# Reshaping a nanobody against TagF

Target, the bacterial type VI secretion system-associated protein TagF: MKKFQLQFQPEYLNQSKYGSITAPVFFDWGDRQFPELGWSDFPVDIVEWWLNALSKMILENRDEGELSFMDGPHLIRLYRTSDTNFEFVCINRVPDMASIDLIEETEFVRNVDLGVLCSELLKTAQNIVFSCEKRNYQSKELDLLRESIKHFKNIVIN

Starting nanobody: QVQLVESGGGLVQPGGRLRLSCAASGFTFDEWYMQWYRQSPGTERELVAAISHDGIHTDYGDSVKGRFTISRDNAKTTVYLEMNSLKPEDTATYYCSALRRRTVYWGRGTQVTVSS

Modelled complex:
């Protein structure tokens, strides 16, 4: 059985001269990864967005949501298929032929259990904060992530 | 203000080489995904190459894979396209693009013409 994971590689954690914090962060089904294996992005920012998106879906009983990456044209559209299951539509944004706007092209689709998604997201978010604190990184975005973790825990742990 | 200025285009013989540059300003370049697109008259704009903010992940269109190399110099805020073994089919306007989340910027393009 191939287990869904959200991967974060703190050994590559870095803070740029502009203060942005970067590291590999990607979704992993074993046979496939999205965006790709070792994909480097802005984990403090995007995981904070993902916590808020999922919090909103749960609290407002929404059937749809979005998990966006900051680096590259990658995003996931979530569609609720049952009380406990989501369809992950893994998408690349590409230029529209007639304009400078972007359109969505599906790369592949997977199914993910809500409970597994919540536990992986929370675990990863906490690990990001811990790893940043160990390196004495500070930013407004890290403060926002801490707040979003607190809110998310209140939603999913009771 | 955001600017992407392509240079290095021109007329070259088949089998030749060119190096395109895209000088960027007005944004935090080393946090942005950079791309090269191209378009010939009467065709759709197509991806040529892309490179992640840190330069580690690259992607290439099938027709240029193995012949073109994208790179970036974050200190000079510049992205490059090394084009080798050029073919008449590579004749196009080449556009630099910067992408972050839902925001995209485009350059004005530079012409590459491959002809004997």
């Amino acid at each position: 059985m191939k287990k869904f994971q959200l991967q974060f590689q703190p050994e590559y954690l870095n803070q740029s001269k502009y203060g942005s914090i970067t590291a590999p962060v990607f979704f992993d089904w074993g046979d496939r990864q999205f965006p790709e294996l070792g994909w480097s992005d802005f984990p403090v920012d995007i995981v904070e967005w993902w916590l808020n998106a999922l919090s909103k879906m749960i609290l407002e009983n929404r059937d749809e949501g979005e998990l966006s990456f900051m680096d590259g044209p990658h995003l996931i559209r979530l569609y609720r298929t049952s009380d406990t299951n989501f369809e992950f539509v893994c998408i690349n944004r590409v230029p529209d032929m007639a304009s400078i706007d972007l359109i969505e092209e599906t790369e592949f689709v997977r199914n993910v259990d809500l409970g597994v998604l919540c536990s992986e997201l929370l675990k990863t978010a906490q690990n990001i904060v811990f790893s940043c604190e160990k390196r004495n990184y500070q930013s407004k975005e890290l403060d926002l992530l801490r707040e979003s973790i607190k809110h998310f825990k209140n939603i999913v742990i009771n | 203000q955001v600017q992407l200025v392509e240079s290095g285009g021109g007329l070259v013989q088949p089998g030749g080489r060119l190096r395109l540059s895209c000088a960027a300003s007005g944004f935090t370049f080393d946090e942005w995904y950079m791309q090269w697109y191209r378009q010939s008259p009467g065709t759709e704009r197509e991806l040529v190459a892309a490179i992640s903010h840190d330069g580690i992940h690259t992607d290439y269109g099938d027709s240029v894979k193995g012949r073109f190399t994208i790179s970036r110099d974050n200190a000079k805020t510049t992205v490059y396209l090394e084009m080798n073994s050029l073919k008449p089919e590579d004749t196009a306007t080449y556009y630099c693009s910067a992408l972050r989340r839902r925001t995209v910027y485009w350059g004005r393009g530079t012409q590459v013409t491959v002809s004997s």

The binder's CDR1 loop lies against target Y18, S20 and F42, CDR2 against the target's E36 to F42 loop and D71, and CDR3 against target W49, E66 and M70 to P73. Numbering is sequential along each chain, not an antibody scheme.

All structures and binding outcomes here are computed, and none has been tested experimentally. Each design changes the best design so far and is compared with it; changes carry forward only where stated.

## Design 1: R100->M

Binder R100, in CDR3, rests against target M70. Is the methionine variant predicted to bind worse?

Result: Yes, worse. M100 still meets target M70, but binder E31 loses its hydrogen bond to target S16. Greasy contact alone may not replace arginine.

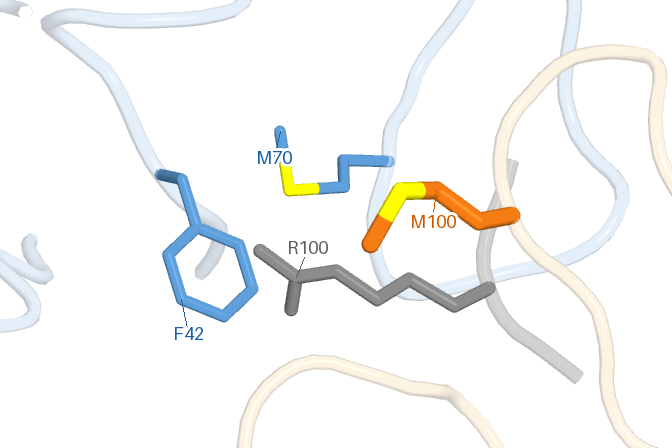
R100->M beside target F42 and M70, with the old side chain gray, the new one orange and target residues blue. Here and below, any dashes link polar atoms that lie close in one sampled model; some don't hold up in repeat predictions, and the text doesn't count them.

## Design 2: E31->F

Binder E31, in CDR1, hydrogen-bonds to target S16 and S20 and touches Y18 and F42. What is the predicted consequence of phenylalanine?

Result: Reduced binding. F31 touches only target S20. Its ring cannot accept the serines' hydrogen bonds, a likely cost.

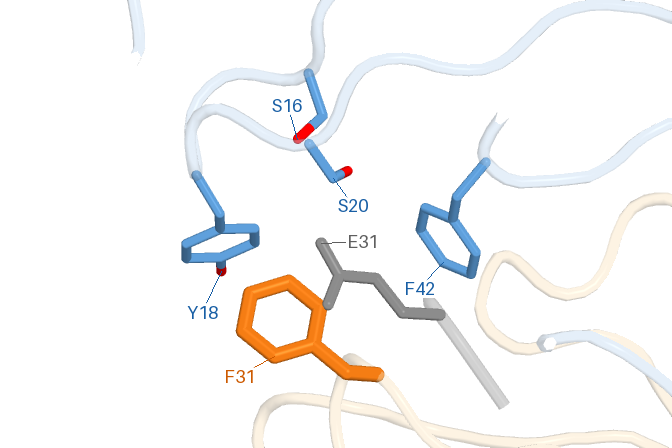
E31->F with target S16, Y18, S20 and F42.

## Design 3: R101->F

Binder R101, in CDR3, leans on target W49 and shares a backbone hydrogen bond with M70. Should phenylalanine keep, gain or lose binding?

Result: A predicted gain, and the change carries forward. F101 keeps both contacts and adds target S68. A flat, uncharged ring probably fits better beside tryptophan.

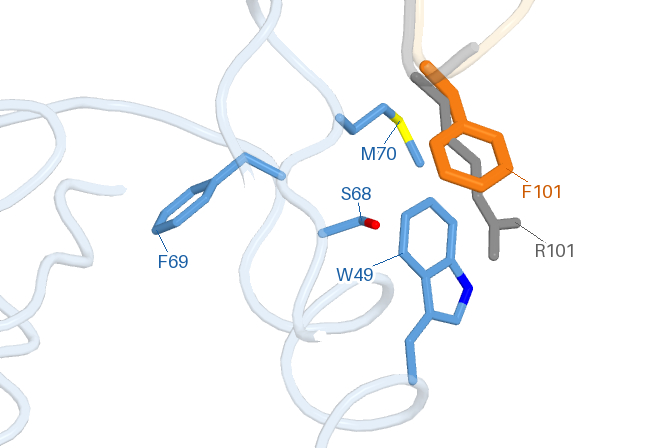
R101->F with target W49, S68, F69 and M70.

## Design 4: R100->V

Binder R100 contacts target M70. Does valine improve predicted binding, or is it a liability?

Result: A large predicted liability. No reliable bound arrangement emerges, so contacts cannot explain it. Valine may be too short, or its branch too near the backbone.

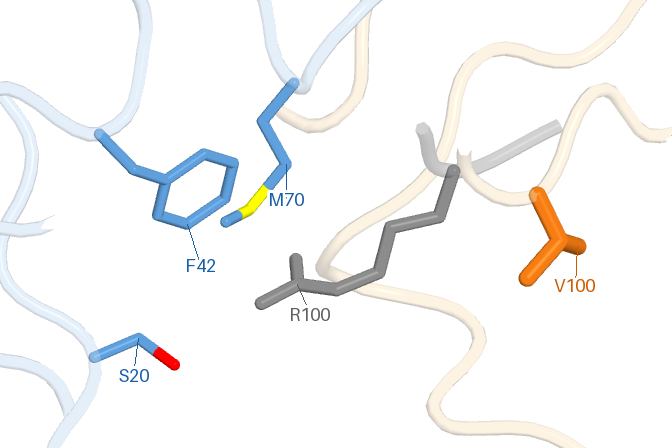
R100->V with target S20, F42 and M70.

## Design 5: E31->Y

Binder E31 now hydrogen-bonds to target S20 and touches F42. Is tyrosine expected to bind worse?

Result: Yes, predicted binding falls. Y31 makes hydrogen bonds at target Y18 and S20, but binder Y33 loses its backbone bond to target D71. As with phenylalanine, the ring may be too bulky.

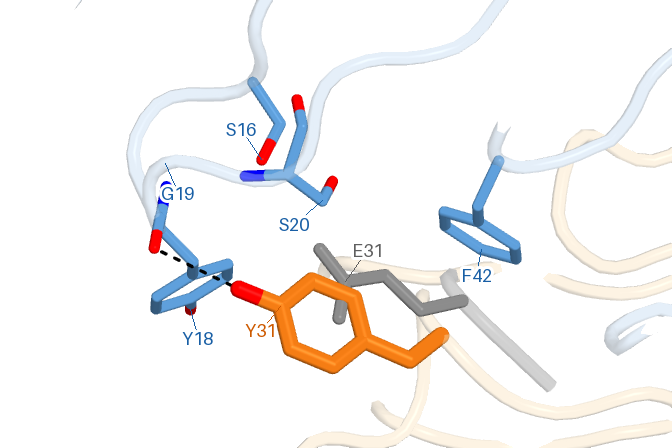
E31->Y with target Y18, S20 and F42.

## Design 6: D30->G and R100->L

Binder D30, in CDR1, touches target Y18, and binder R100 touches target M70. What do glycine and leucine do to predicted binding?

Result: They greatly reduce it. Neither holds a steady target contact. Both may be too short, but their effects cannot be separated.

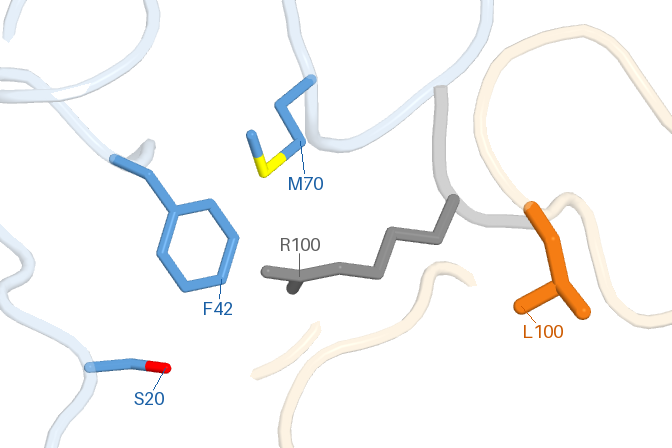
R100->L with target S20, F42 and M70.

## Design 7: R100->T

Binder R100 lies against target M70. Is threonine likely to keep, gain or lose binding?

Result: A large predicted loss, with no dependable placement on the target. Threonine resembles valine in shape, so adding a hydroxyl apparently cannot rescue a short, branched side chain.

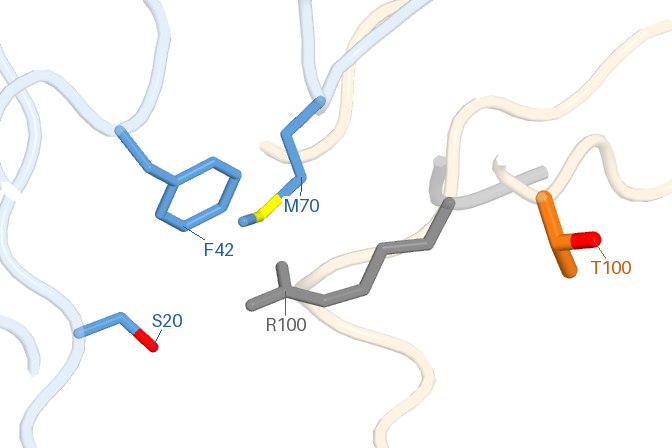
R100->T with target S20, F42 and M70.

## Design 8: R100->Y

Binder R100 reaches target M70 with a long, flexible side chain. Is tyrosine a predicted improvement or a liability?

Result: A predicted liability. Y100 keeps that contact, but binder Y33 loses its backbone bond to target D71. Length seems to help without replacing arginine's charged tip.

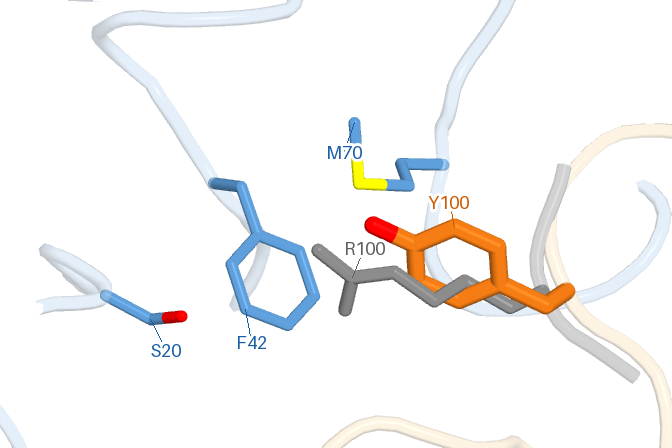
R100->Y with target S20, F42 and M70.

## Design 9: T28->W and R100->W

Binder T28, in CDR1, touches target Y18, and binder R100 touches target M70. Are two tryptophans predicted to bind worse?

Result: Yes, far worse. Both contacts persist, while binder Y33's backbone bond to target D71 disappears. Bulk at either position could be responsible.

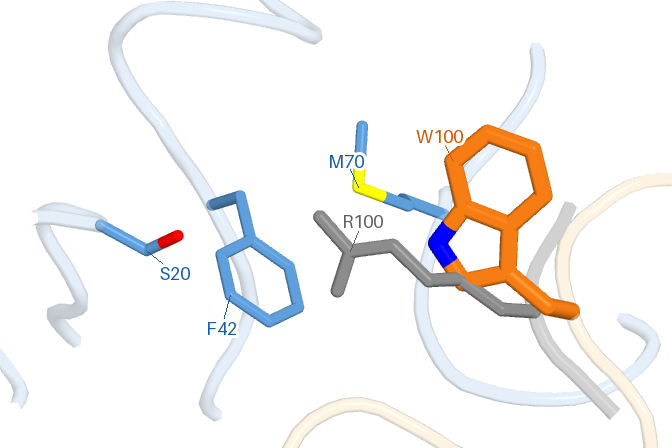
R100->W with target S20, F42 and M70.

## Design 10: F101->M

Binder F101 touches target W49 and S68 and bonds to the M70 backbone. How does methionine affect predicted binding?

Result: It reduces it. M101 gains a backbone hydrogen bond to target R93 but loses S68. A flexible chain probably fills this spot less well than a ring.

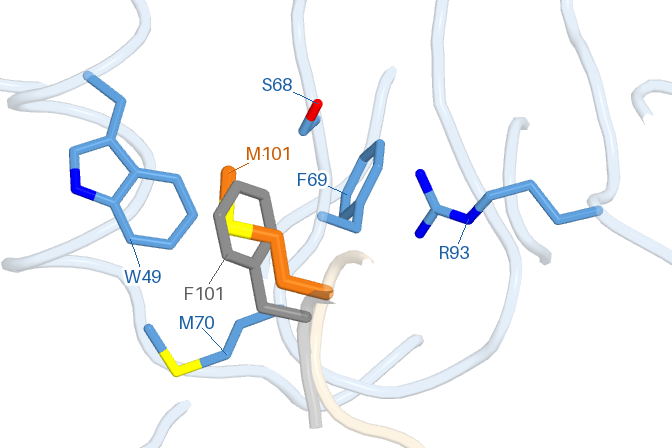
F101->M with target W49, S68, M70 and R93.

## Design 11: E31->D

Binder E31 hydrogen-bonds to target S20 and touches F42. Is aspartate expected to keep, gain or lose binding?

Result: A predicted gain, which carries forward. D31 keeps both partners, so new contacts do not explain it. The shorter acid may give up less freedom on binding.

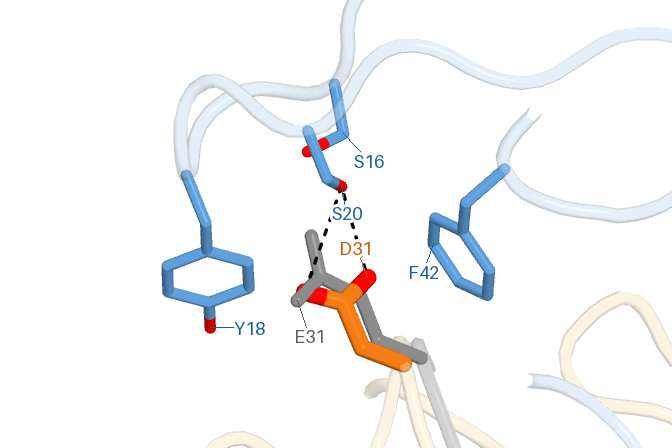
E31->D with target Y18, S20 and F42.

## Design 12: H53->F and D54->N

In CDR2, binder H53 touches target T22, S40 and F42 and hydrogen-bonds to D71, while binder D54 only grazes target S40. Do phenylalanine and asparagine help or hurt?

Result: They improve predicted binding, and both carry forward. F53 keeps histidine's neighbours, losing only its side-chain bond. Binder N54 and H57 gain hydrogen bonds to target S40. Removing a negative charge near target D71 may help, though neither change is tested alone.

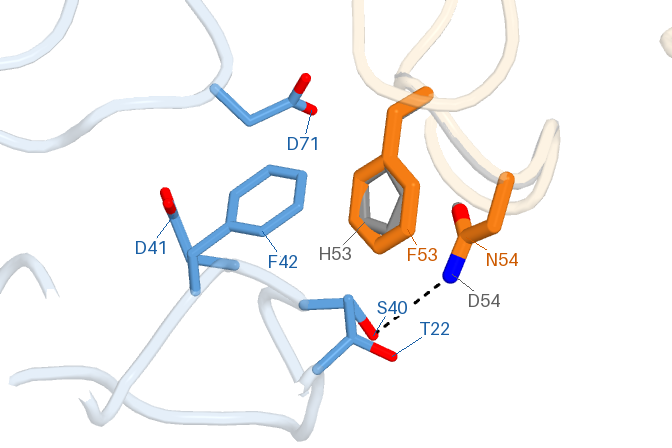
H53->F and D54->N with target T22, S40, F42 and D71.

## Design 13: D31->G and F101->K

Binder D31 bonds to target S20 and touches F42; binder F101 meets target W49, S68 and M70. Are glycine and lysine predicted to bind worse?

Result: Yes, much worse. G31 loses the bond to target S20, and K101 loses target S68. Both losses plausibly contribute.

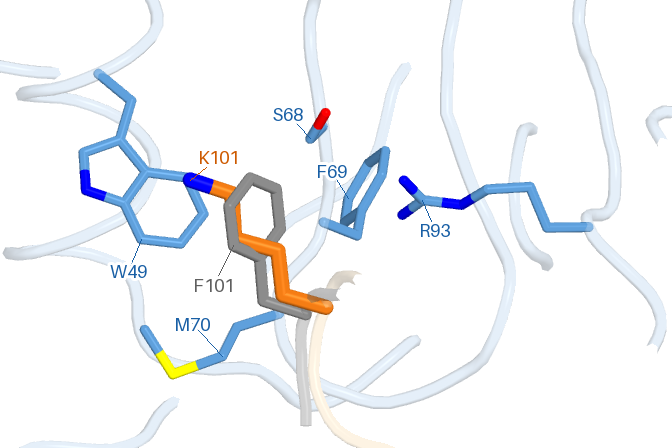
F101->K with target W49, S68, M70 and R93.

## Design 14: D30->G and N54->P

Binder D30 touches target Y18, and binder N54 bonds to target S40. What is the predicted effect of glycine and proline?

Result: Reduced binding. G30 has no lasting contact, and both P54 and binder H57 lack hydrogen bonds to target S40. Proline cannot donate one, though glycine may share the blame.

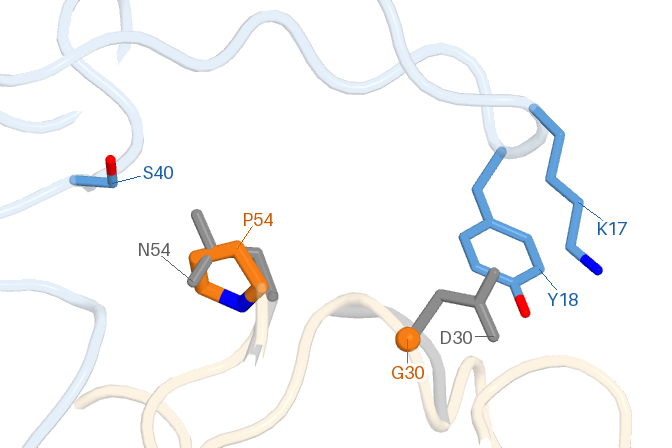
D30->G and N54->P with target K17, Y18 and S40.

## Design 15: R102->K

Binder R102, in CDR3, forms a salt bridge with target E66, near the like-charged target R93. Should lysine keep, gain or lose binding?

Result: Predicted binding stays about the same, so R102 remains. K102 preserves the bridge and also touches target R93, suggesting that either positive side chain serves.

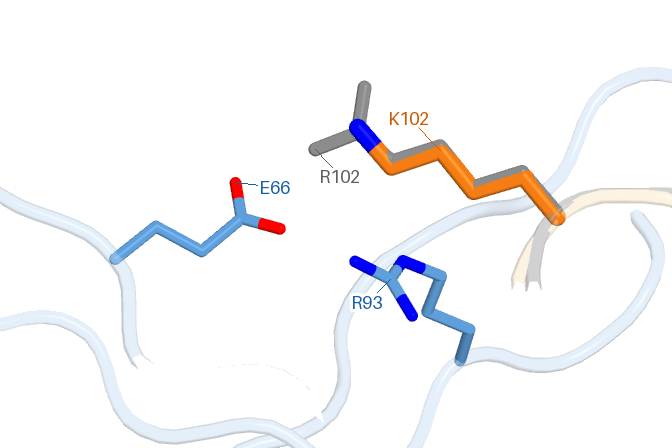
R102->K with target E66 and R93.

## Design 16: D31->T and L99->I

Binder D31 bonds to target S20, and binder L99, in CDR3, covers target G72 and P73. Are threonine and isoleucine an improvement or a liability?

Result: A large predicted liability. T31 keeps target F42 but loses the S20 bond, while I99 merely brushes target G72. Branching near the backbone may spoil either fit.

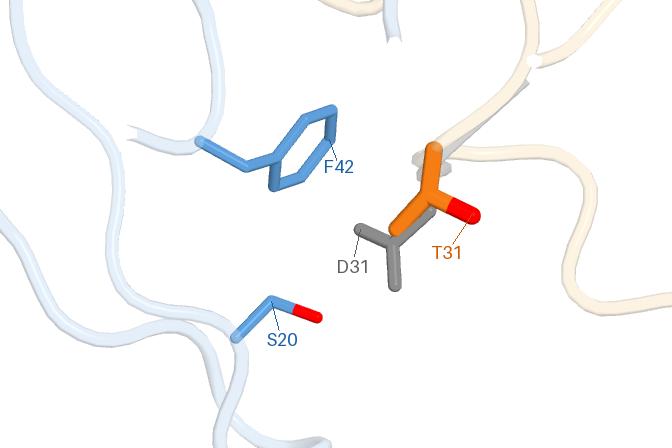
D31->T with target S20 and F42.

## Design 17: F53->M and R100->K

Binder F53 touches target T22, S40, F42 and D71; binder R100 touches target M70. Are methionine and lysine expected to bind worse?

Result: Yes, predicted binding drops. M53 trades target S40 for D41, K100 adds target F42, and binder H57 loses its bond to target S40. Either the lost ring or the altered charged tip could matter.

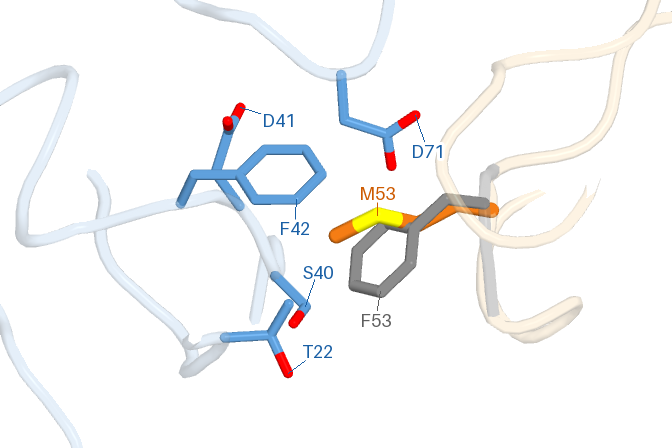
F53->M with target T22, S40, D41, F42 and D71.

## The final design

Design 12 is the best overall, carrying E31->D, H53->F, D54->N and R101->F. Its interface is confidently modelled, and it is predicted to bind far better than the start.

Final nanobody: QVQLVESGGGLVQPGGRLRLSCAASGFTFDDWYMQWYRQSPGTERELVAAISFNGIHTDYGDSVKGRFTISRDNAKTTVYLEMNSLKPEDTATYYCSALRFRTVYWGRGTQVTVSS

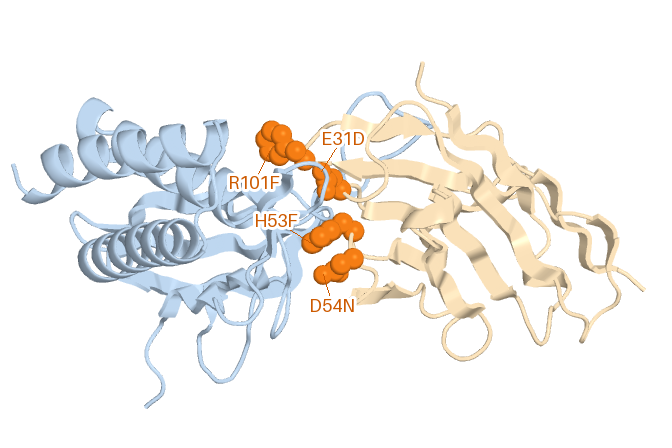
The final complex, with TagF pale blue, the binder pale orange and side chains that differ from the start as orange spheres.

## What TagF wants from a binder

In CDR3, the predictions favor arginine at binder position 100 against target M70, phenylalanine at 101 against target W49 and S68, and a positive charge at 102 facing target E66. In CDR1, they favor a short acid at binder position 31 bonding to target S20. In CDR2, they favor binder F53 and N54 together, setting a ring against target F42 and a neutral hydrogen bond at S40.

Binder D30 and L99, changed only in pairs, seem worth keeping. Binder Y33 and H57, and framework contacts with target P95 and M97, also support the modelled interface but are never varied.

The predictions argue against aromatic rings at binder position 31, flexible chains at 101 and, above all, short, branched side chains at 100.